Substitutions in an antibody Fv against a Proteus capsid cement protein

The target is a capsid cement protein from Proteus, possibly a single domain of it, and the binder is an antibody Fv.

Target sequence: MAKNYIQAGNTIAIHNTTQHRIKSGQLVFVGKIATVALTDIAIKSVGDGITEGVFLLNKKVGITLKAGTVALVKNNEVVETEGMPAGMVWQDVEASDSAIAVKLNVAMPKQE

Starting design: VH: QITLKESGPTLVKPTQTLTLTCTFSGFSDPYNTLGISWIRQPPGKALEWLASIFWANRKYYNPSLKSRLTVTKDTSKNQVVLTMTNMDPVDTATYYCARLLDYHLDYWGQGTLVTVSS VL: DIQMTQSPSSLSTSVGDRVTITCRASQDIYKVLAWYQQKPGKAPKLLIYDASKLHSGVASRFSGSGSGTDFTFTISSLQPEDVATYFCQQRFGGLITFGQGTKLEIK

Predicted structure:
Amino acid sequence: MAKNYIQAGNTIAIHNTTQHRIKSGQLVFVGKIATVALTDIAIKSVGDGITEGVFLLNKKVGITLKAGTVALVKNNEVVETEGMPAGMVWQDVEASDSAIAVKLNVAMPKQE
Amino acid sequence: QITLKESGPTLVKPTQTLTLTCTFSGFSDPYNTLGISWIRQPPGKALEWLASIFWANRKYYNPSLKSRLTVTKDTSKNQVVLTMTNMDPVDTATYYCARLLDYHLDYWGQGTLVTVSS
Amino acid sequence: DIQMTQSPSSLSTSVGDRVTITCRASQDIYKVLAWYQQKPGKAPKLLIYDASKLHSGVASRFSGSGSGTDFTFTISSLQPEDVATYFCQQRFGGLITFGQGTKLEIK
Repeated sequence: MAKNYIQAGNTIAIHNTTQHRIKSGQLVFVGKIATVALTDIAIKSVGDGITEGVFLLNKKVGITLKAGTVALVKNNEVVETEGMPAGMVWQDVEASDSAIAVKLNVAMPKQE
Repeated sequence: QITLKESGPTLVKPTQTLTLTCTFSGFSDPYNTLGISWIRQPPGKALEWLASIFWANRKYYNPSLKSRLTVTKDTSKNQVVLTMTNMDPVDTATYYCARLLDYHLDYWGQGTLVTVSS
Repeated sequence: DIQMTQSPSSLSTSVGDRVTITCRASQDIYKVLAWYQQKPGKAPKLLIYDASKLHSGVASRFSGSGSGTDFTFTISSLQPEDVATYFCQQRFGGLITFGQGTKLEIK
């Protein structure tokens, strides 16, 4: 193991600087890194977010998305426009679906 | 400061192809996630949606017109281009481009009247 | 294809009156509905999105309600500047359709 090894990197610290409790399973960005909170995180507290894997996230009802497209998140929902990239849509979804499978942090940002 | 503007010919002959360009500015779109829609309105009639285009060239077309429509984008020029083939006098309308935010069209261009006649 | 049926097609009423316009969708569109105002010679202007949410800068006399297939747009007290054509619009599933419009006149 290289001497500069620190950890496997599948989790990252979430510092809850919001005025609301973060719930277990909630999507939380640490900078541009999409994470899913592993536990409830009280205000002004630190918890862990997982950075890898496929998770069911909230989806804005009315949009359709195909597997292999970039999953954009705005207001803790996967949206079709003006969101932050969280990963890749893992399975096709229909307009009436309110949940969507997303593989975290696998989509590459485009250059400018 | 968010603006959209339609440009292209105002007179087209029957059977010709219409090409319209939407140029937009004032958007902050660091992930190229912008949605742009084309809508037309014949004089005194209802709005009719034509096409929408999103990041990664995801596209939607009005099914009744799909065989005649092509929408493309050039994000480096902040432009979206609509092509409509085989124009007919019934296609005379004001053509708008507008920003699409998932469900709704929050900023519209002023529109351009396209007349189709011989 | 999702059809939007708007009623009435035209309406004439007095300043200060309550105005109600309805849209009916041919299938469940949840709350995926917007309302637009269009004055002659102008582009449409967004008023209401997500069936009931007021767009920024829109006067509070405008409101929307409904979900599923039946939607209502209301002007609580009609003003002279509200003379326009009003349209509903849906985008459930990616395709956009508009209602046929309601012309609103005074007197």

The site consists mostly of loops. The target's Glu80, Thr81 and Glu82 form an acidic stretch, with Lys60 and Lys74 nearby. Its Val70, Leu72 and Pro85 offer nonpolar surface to the heavy chain, while Val61, Gly62, Ala95 and Ser96 face the light chain.

All structures and binding effects described here are computed predictions, not measurements. Numbering runs sequentially along each chain and follows no antibody scheme. Binder residues are labelled heavy or light, and unlabelled residues belong to the target. Each step modifies the parent sequence, meaning the best design so far.

Step 1 makes light R91L/F92Y in CDR-L3. Light Arg91 forms a salt bridge with Glu80, and light Phe92 lies against Gly62, Ala95 and Ser96. Predicted binding is greatly reduced, and the starting design remains the parent. The variant has no reliable modelled pose. Leucine cannot pair with a carboxylate, which is a plausible cause, although the added tyrosine hydroxyl may also contribute.

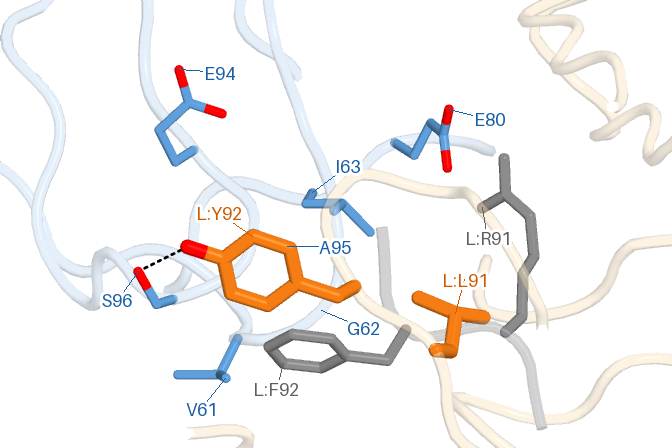
Light R91L/F92Y, with old side chains in gray, new ones in orange, and target residues including Gly62, Glu80, Ala95 and Ser96 in blue. Only one of the repeated predictions is pictured each time, with dashes for its possible hydrogen bonds; a bond that most other predictions lack is treated as absent in the text.

Step 2 makes heavy A56D/L101E. Heavy Ala56, in CDR-H2, has no consistent contact, and heavy Leu101, in CDR-H3, rests against Glu82. The modelled interface improves, and both substitutions are carried forward. Heavy Asp56 grazes Thr69, while heavy Glu101 forms a salt bridge with Lys74 but sits near the like charge of Glu82. Heavy Thr33 also gains a backbone hydrogen bond with Glu82. The new polar contacts may explain the gain, but neither substitution can be credited alone.

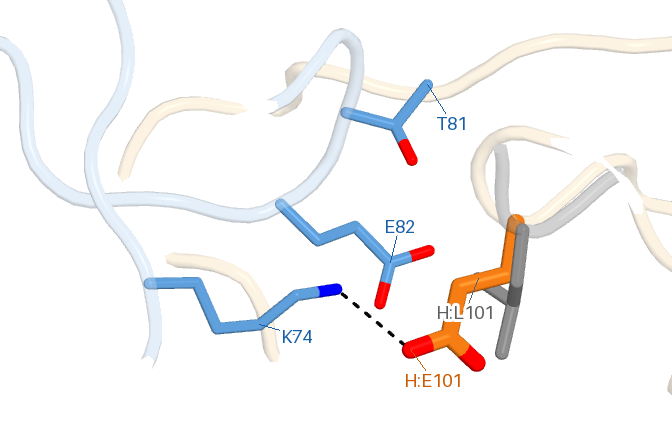
Heavy L101E beside the target's Lys74, Thr81 and Glu82.

Step 3 pairs heavy P30E with light H55Q. Heavy Pro30, in CDR-H1, only brushes Gln111 and Glu112, and light His55, in CDR-L2, makes no stable contact. The pair is predicted to be very harmful and is dropped. No dependable complex emerges, and such sparse contacts do not explain why. Proline may help shape its loop, or glutamate may be repelled by Glu112.

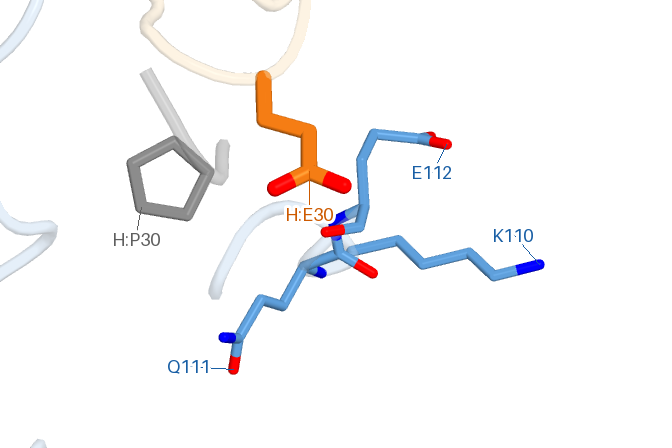
Heavy P30E overlaid on the parent's pose, near the target's Lys110, Gln111 and Glu112.

Step 4 combines heavy Y103T with light L95P. Heavy Tyr103, in CDR-H3, leans on Lys60, whereas light Leu95, in CDR-L3, has no regular partner on the target. The modelled interface deteriorates sharply, so the parent sequence stays. The variant's placement is uncertain. Losing the ring could cost packing, or proline could distort the loop that presents light Arg91 and light Phe92.

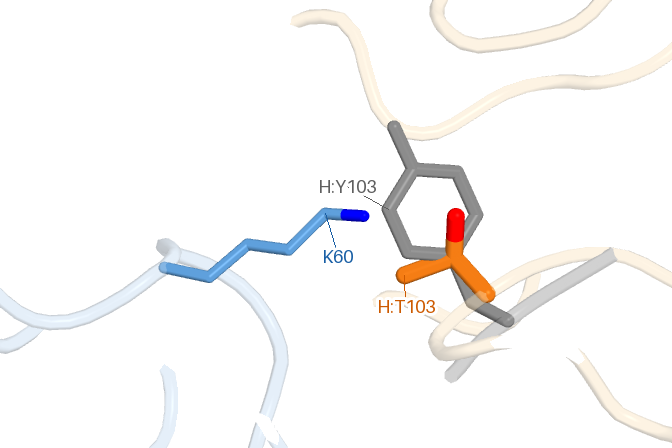
Heavy Y103T overlaid on the parent's pose, next to the target's Lys60.

Step 5 makes heavy L34I/E101L. Heavy Leu34, in CDR-H1, lightly touches Thr81 and Glu82, and heavy Glu101 pairs with Lys74. Predicted binding is essentially unchanged, and the parent is retained. Heavy Ile34 grazes Thr81, heavy Leu101 returns to Glu82, and heavy Tyr103 gains contact with Val61. The glutamate's salt bridge therefore looks dispensable, perhaps because repulsion from Glu82 offsets it.

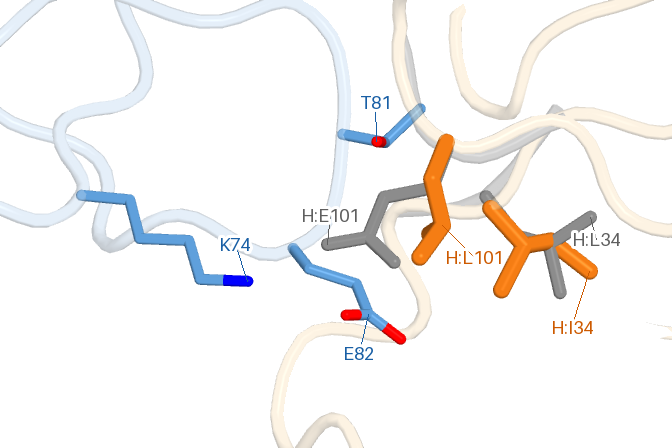
Heavy L34I/E101L with the target's Lys74, Thr81 and Glu82.

Step 6 joins heavy D102T to light G93A. Heavy Asp102, in CDR-H3, forms salt bridges with Lys60 and Lys74 and hydrogen bonds with Thr81 and the Glu80 backbone. Light Gly93 bonds to Gly62, backbone to backbone. The change is expected to hurt badly and is not kept. With no trustworthy pose, the cause is inferred: threonine lacks the charge that suits the lysines, and alanine's methyl group may crowd a close backbone approach.

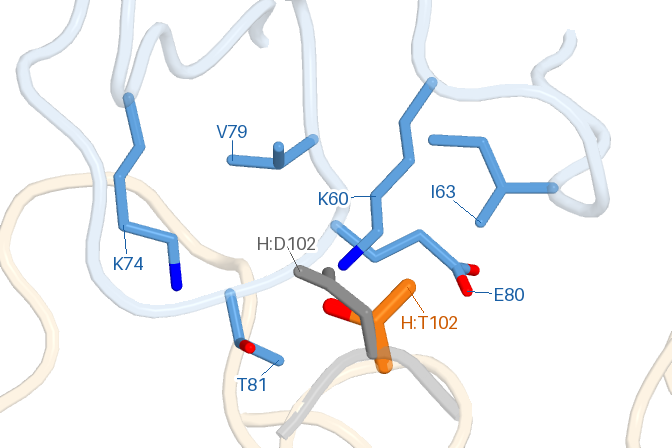
Heavy D102T overlaid on the parent's pose, among the target's Lys60, Lys74, Glu80 and Thr81.

Step 7 makes heavy Y31D and light R91K. Heavy Tyr31, in CDR-H1, lies against Pro85 and Gln111, and light Arg91 pairs with Glu80. Predicted binding falls steeply, leaving the parent in place. The variant cannot be positioned reliably. Aspartate is probably a poor replacement for a ring against proline, and lysine, though positive, may miss arginine's reach and hydrogen-bonding geometry.

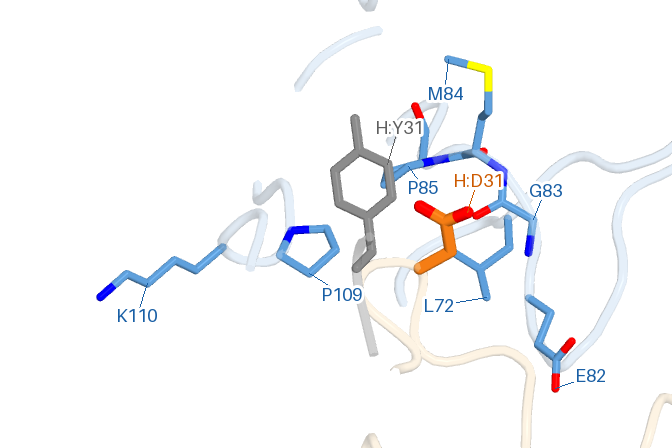
Heavy Y31D overlaid on the parent's pose, near the target's Met84, Pro85 and Pro109.

Step 8 makes heavy D29H/R58L. Heavy Asp29, in CDR-H1, just reaches Glu82, while heavy Arg58, in CDR-H2, lies along Glu80 and forms a salt bridge with it. The pair is predicted to be strongly harmful and is set aside. No credible pose results. Removing a positive partner of Glu80 seems the likelier cause, though the histidine is not tested separately.

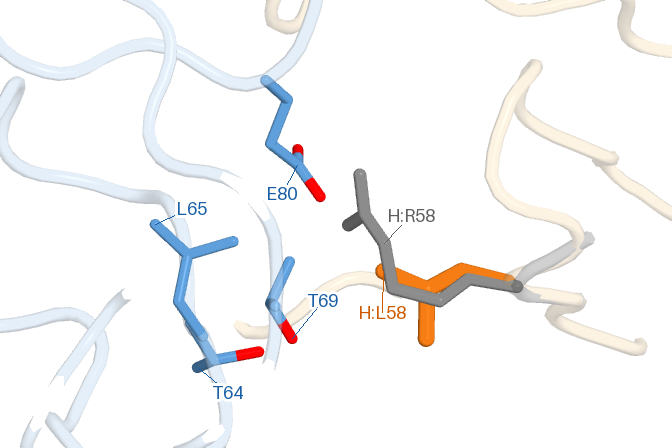
Heavy R58L overlaid on the parent's pose, with the target's Thr64, Leu65, Thr69 and Glu80.

Step 9 makes heavy G35A/E101L. Heavy Gly35, in CDR-H1, skims Thr81, and heavy Glu101 pairs with Lys74 close to Glu82. Predicted binding is improved, and this variant becomes the parent sequence. Heavy Ala35 still only skims Thr81, and heavy Leu101 rests on Glu82. Heavy Tyr103 picks up Val61, while heavy Arg58 loses its packing against Glu80 but keeps the salt bridge. Since heavy E101L brings no net gain in step 5, the alanine may be responsible, perhaps by steadying its loop; its contacts show no reason.

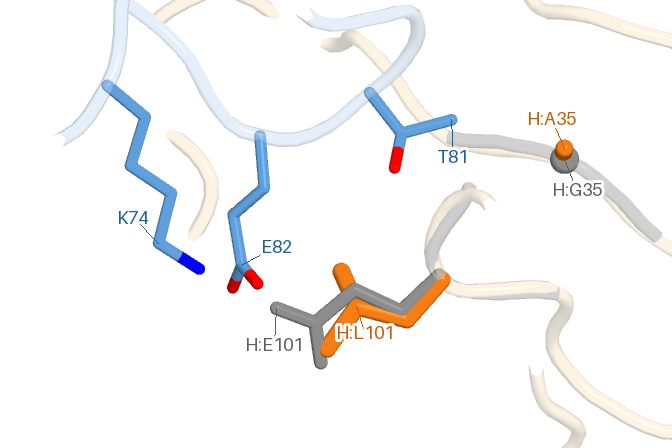
Heavy G35A/E101L beside the target's Lys74, Thr81 and Glu82.

Step 10 combines heavy F54R with light F92S. Heavy Phe54, in CDR-H2, covers Glu80 and Thr81, and light Phe92 covers Gly62, Ala95 and Ser96. The modelled interface deteriorates severely, and neither substitution is kept. The complex is left poorly defined. Serine probably leaves a gap, and arginine, despite its complementary charge, may not replace a flat ring over the acidic stretch.

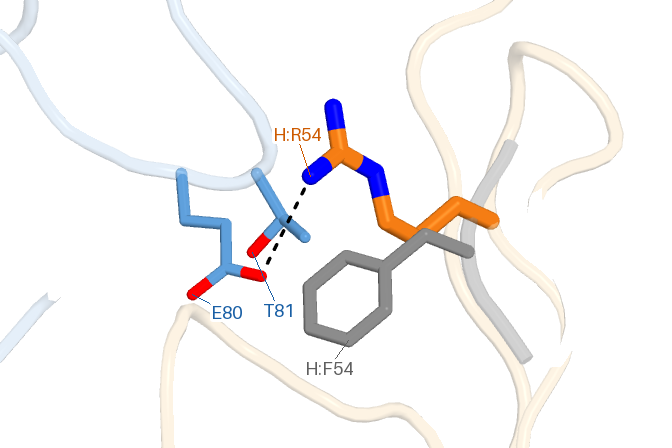
Heavy F54R with the target's Glu80 and Thr81.

Step 11 makes heavy P30L/R58Y. Heavy Pro30 now has no persistent contact, and heavy Arg58 still pairs with Glu80. These substitutions are expected to hurt greatly, so the parent stands. The variant finds no convincing pose. The result fits a need for positive charge at heavy position 58, for proline's rigidity at heavy position 30, or for both.

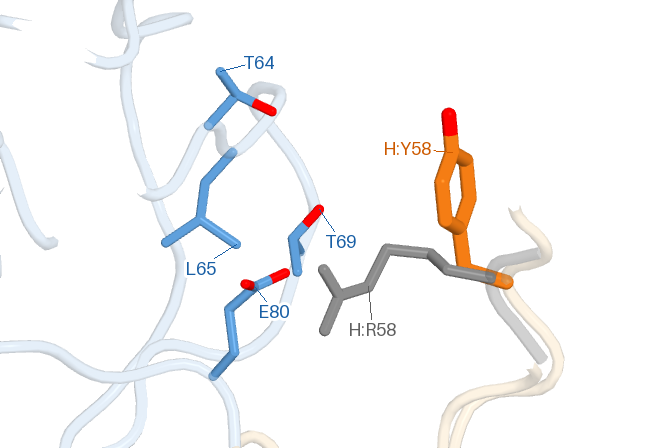
Heavy R58Y overlaid on the parent's pose, near the target's Thr69 and Glu80.

Step 12 makes heavy W55F/Y103T. Heavy Trp55, in CDR-H2, contacts Val70, Leu72 and Pro109 and hydrogen bonds to the Glu80 backbone. Heavy Tyr103 spans Lys60, Val61 and Gly62 and bonds to the Val61 backbone. The pair is predicted to be roughly harmless, but does not replace the parent. Heavy Phe55 keeps only Leu72, and heavy Thr103 only Lys60. Heavy Asp102 shifts its salt bridge from Lys60 to Lys74, and new packing of heavy Arg58 on Thr69 and heavy Arg99 on Glu82 may offset the losses. Tolerance of threonine here casts suspicion on light L95P in step 4, although the backgrounds differ.

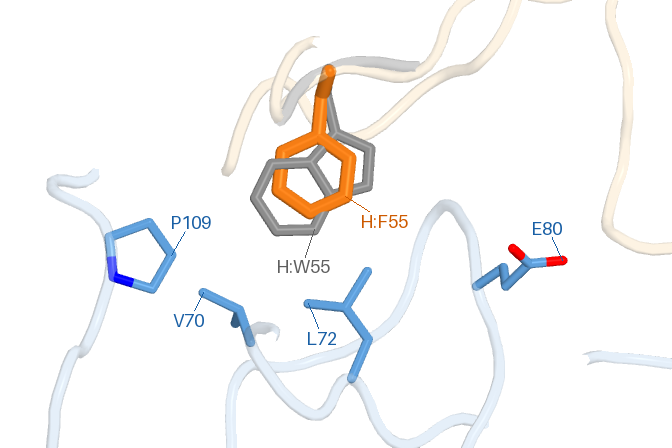
Heavy W55F among the target's Val70, Leu72, Glu80 and Pro109.

Step 13 makes heavy L34I/Y103T. Heavy Leu34 has marginal contact with Thr81, and heavy Tyr103 lies across Lys60, Val61 and Gly62. The combination is expected to help and becomes the parent sequence. Heavy Ile34 and heavy Asp29 now press against Glu82 as heavy Leu101 leaves it. Heavy Thr103 keeps Lys60, heavy Asp102 loses its salt bridge to that lysine, and heavy Tyr31 trades Met84 for Met108 and Pro109. Each substitution has appeared in a neutral pair, so the gain may reflect a joint resettling of CDR-H1 and CDR-H3.

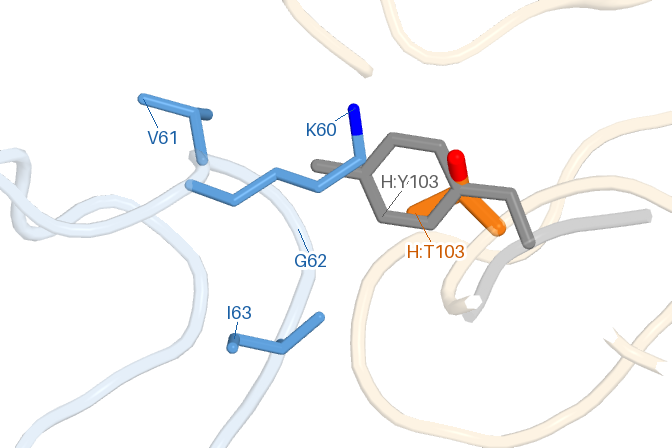
Heavy Y103T beside the target's Lys60, Val61, Gly62 and Ile63.

Step 14 makes heavy I34H/D102Q. Heavy Ile34 sits against Glu82. Heavy Asp102 touches Lys60 and Val79, pairs with Lys74, and hydrogen bonds with Thr81 and the Glu80 backbone. Predicted binding is much reduced, and the variant is discarded. Its pose is unresolved. Glutamine, like threonine in step 6, removes the charge, which again suggests that the aspartate matters, though histidine may also fit poorly.

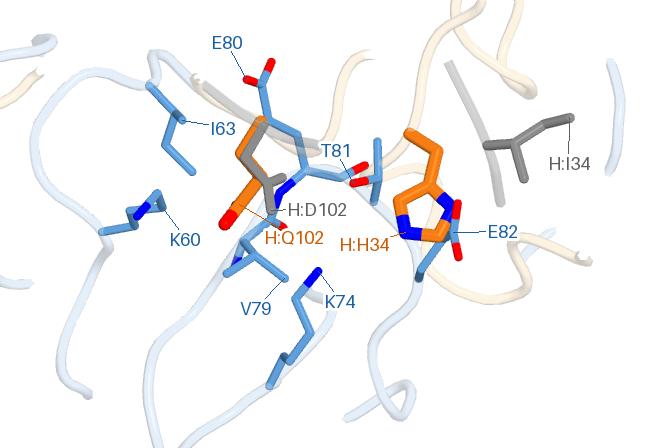
Heavy I34H/D102Q overlaid on the parent's pose, with the target's Lys60, Lys74, Glu80, Thr81 and Glu82.

Step 15 makes light Y30F/R91I. Light Tyr30, in CDR-L1, rests on Val61 and Ser96, and light Arg91 pairs with Glu80. The change is predicted to be highly harmful, and the parent is retained. No firm placement is obtained. Phenylalanine preserves the ring, so the loss of arginine, shared with steps 1 and 7, is the more probable cause.

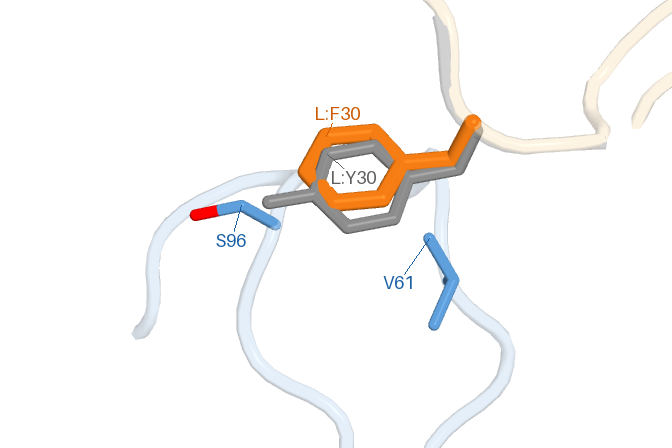
Light Y30F overlaid on the parent's pose, next to the target's Val61 and Ser96.

The best design overall comes from step 13 and carries heavy L34I/G35A/A56D/Y103T with an unchanged light chain. Its predicted binding is far better than that of the starting design, and its interface is modelled with confidence.

Final design: VH: QITLKESGPTLVKPTQTLTLTCTFSGFSDPYNTIAISWIRQPPGKALEWLASIFWDNRKYYNPSLKSRLTVTKDTSKNQVVLTMTNMDPVDTATYYCARLLDTHLDYWGQGTLVTVSS VL: DIQMTQSPSSLSTSVGDRVTITCRASQDIYKVLAWYQQKPGKAPKLLIYDASKLHSGVASRFSGSGSGTDFTFTISSLQPEDVATYFCQQRFGGLITFGQGTKLEIK

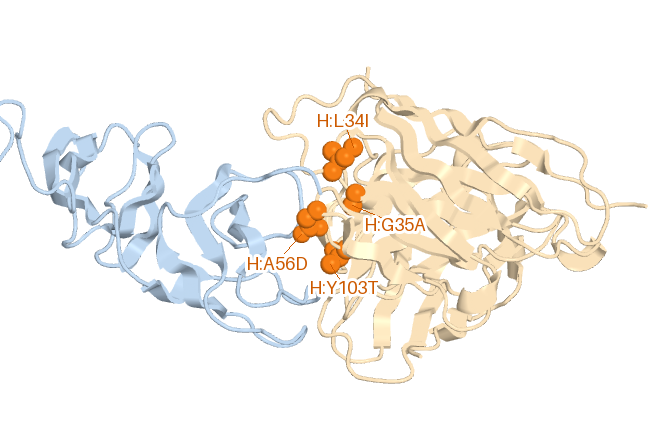
The whole final complex, with the target in pale blue, the binder in pale orange, and side chains that differ from the start as orange spheres.

The predictions favor a binder that meets the acidic stretch with arginines: light Arg91 and heavy Arg58 at Glu80, and the untested heavy Arg99 at Glu82. They also favor a short carboxylate at heavy position 102, where it reaches a target lysine and the backbone of Glu80 and Thr81. Around this polar center, aromatic rings at heavy positions 31, 54 and 55 and light positions 30 and 92 supply packing.

The preferred adjustments are modest ones, taken together: heavy Ile34, Ala35, Asp56 and Thr103. Heavy position 101 accepts leucine or glutamate. The predictions argue against replacing heavy Asp102 or the arginines at Glu80, even with lysine at light position 91, and against trading the rings at heavy positions 31 and 54 or light position 92 for charged or small side chains. They also counsel keeping heavy Pro30 and light Gly93 and avoiding proline at light position 95. Because every substitution is tested in a pair, these preferences for single positions remain inferences.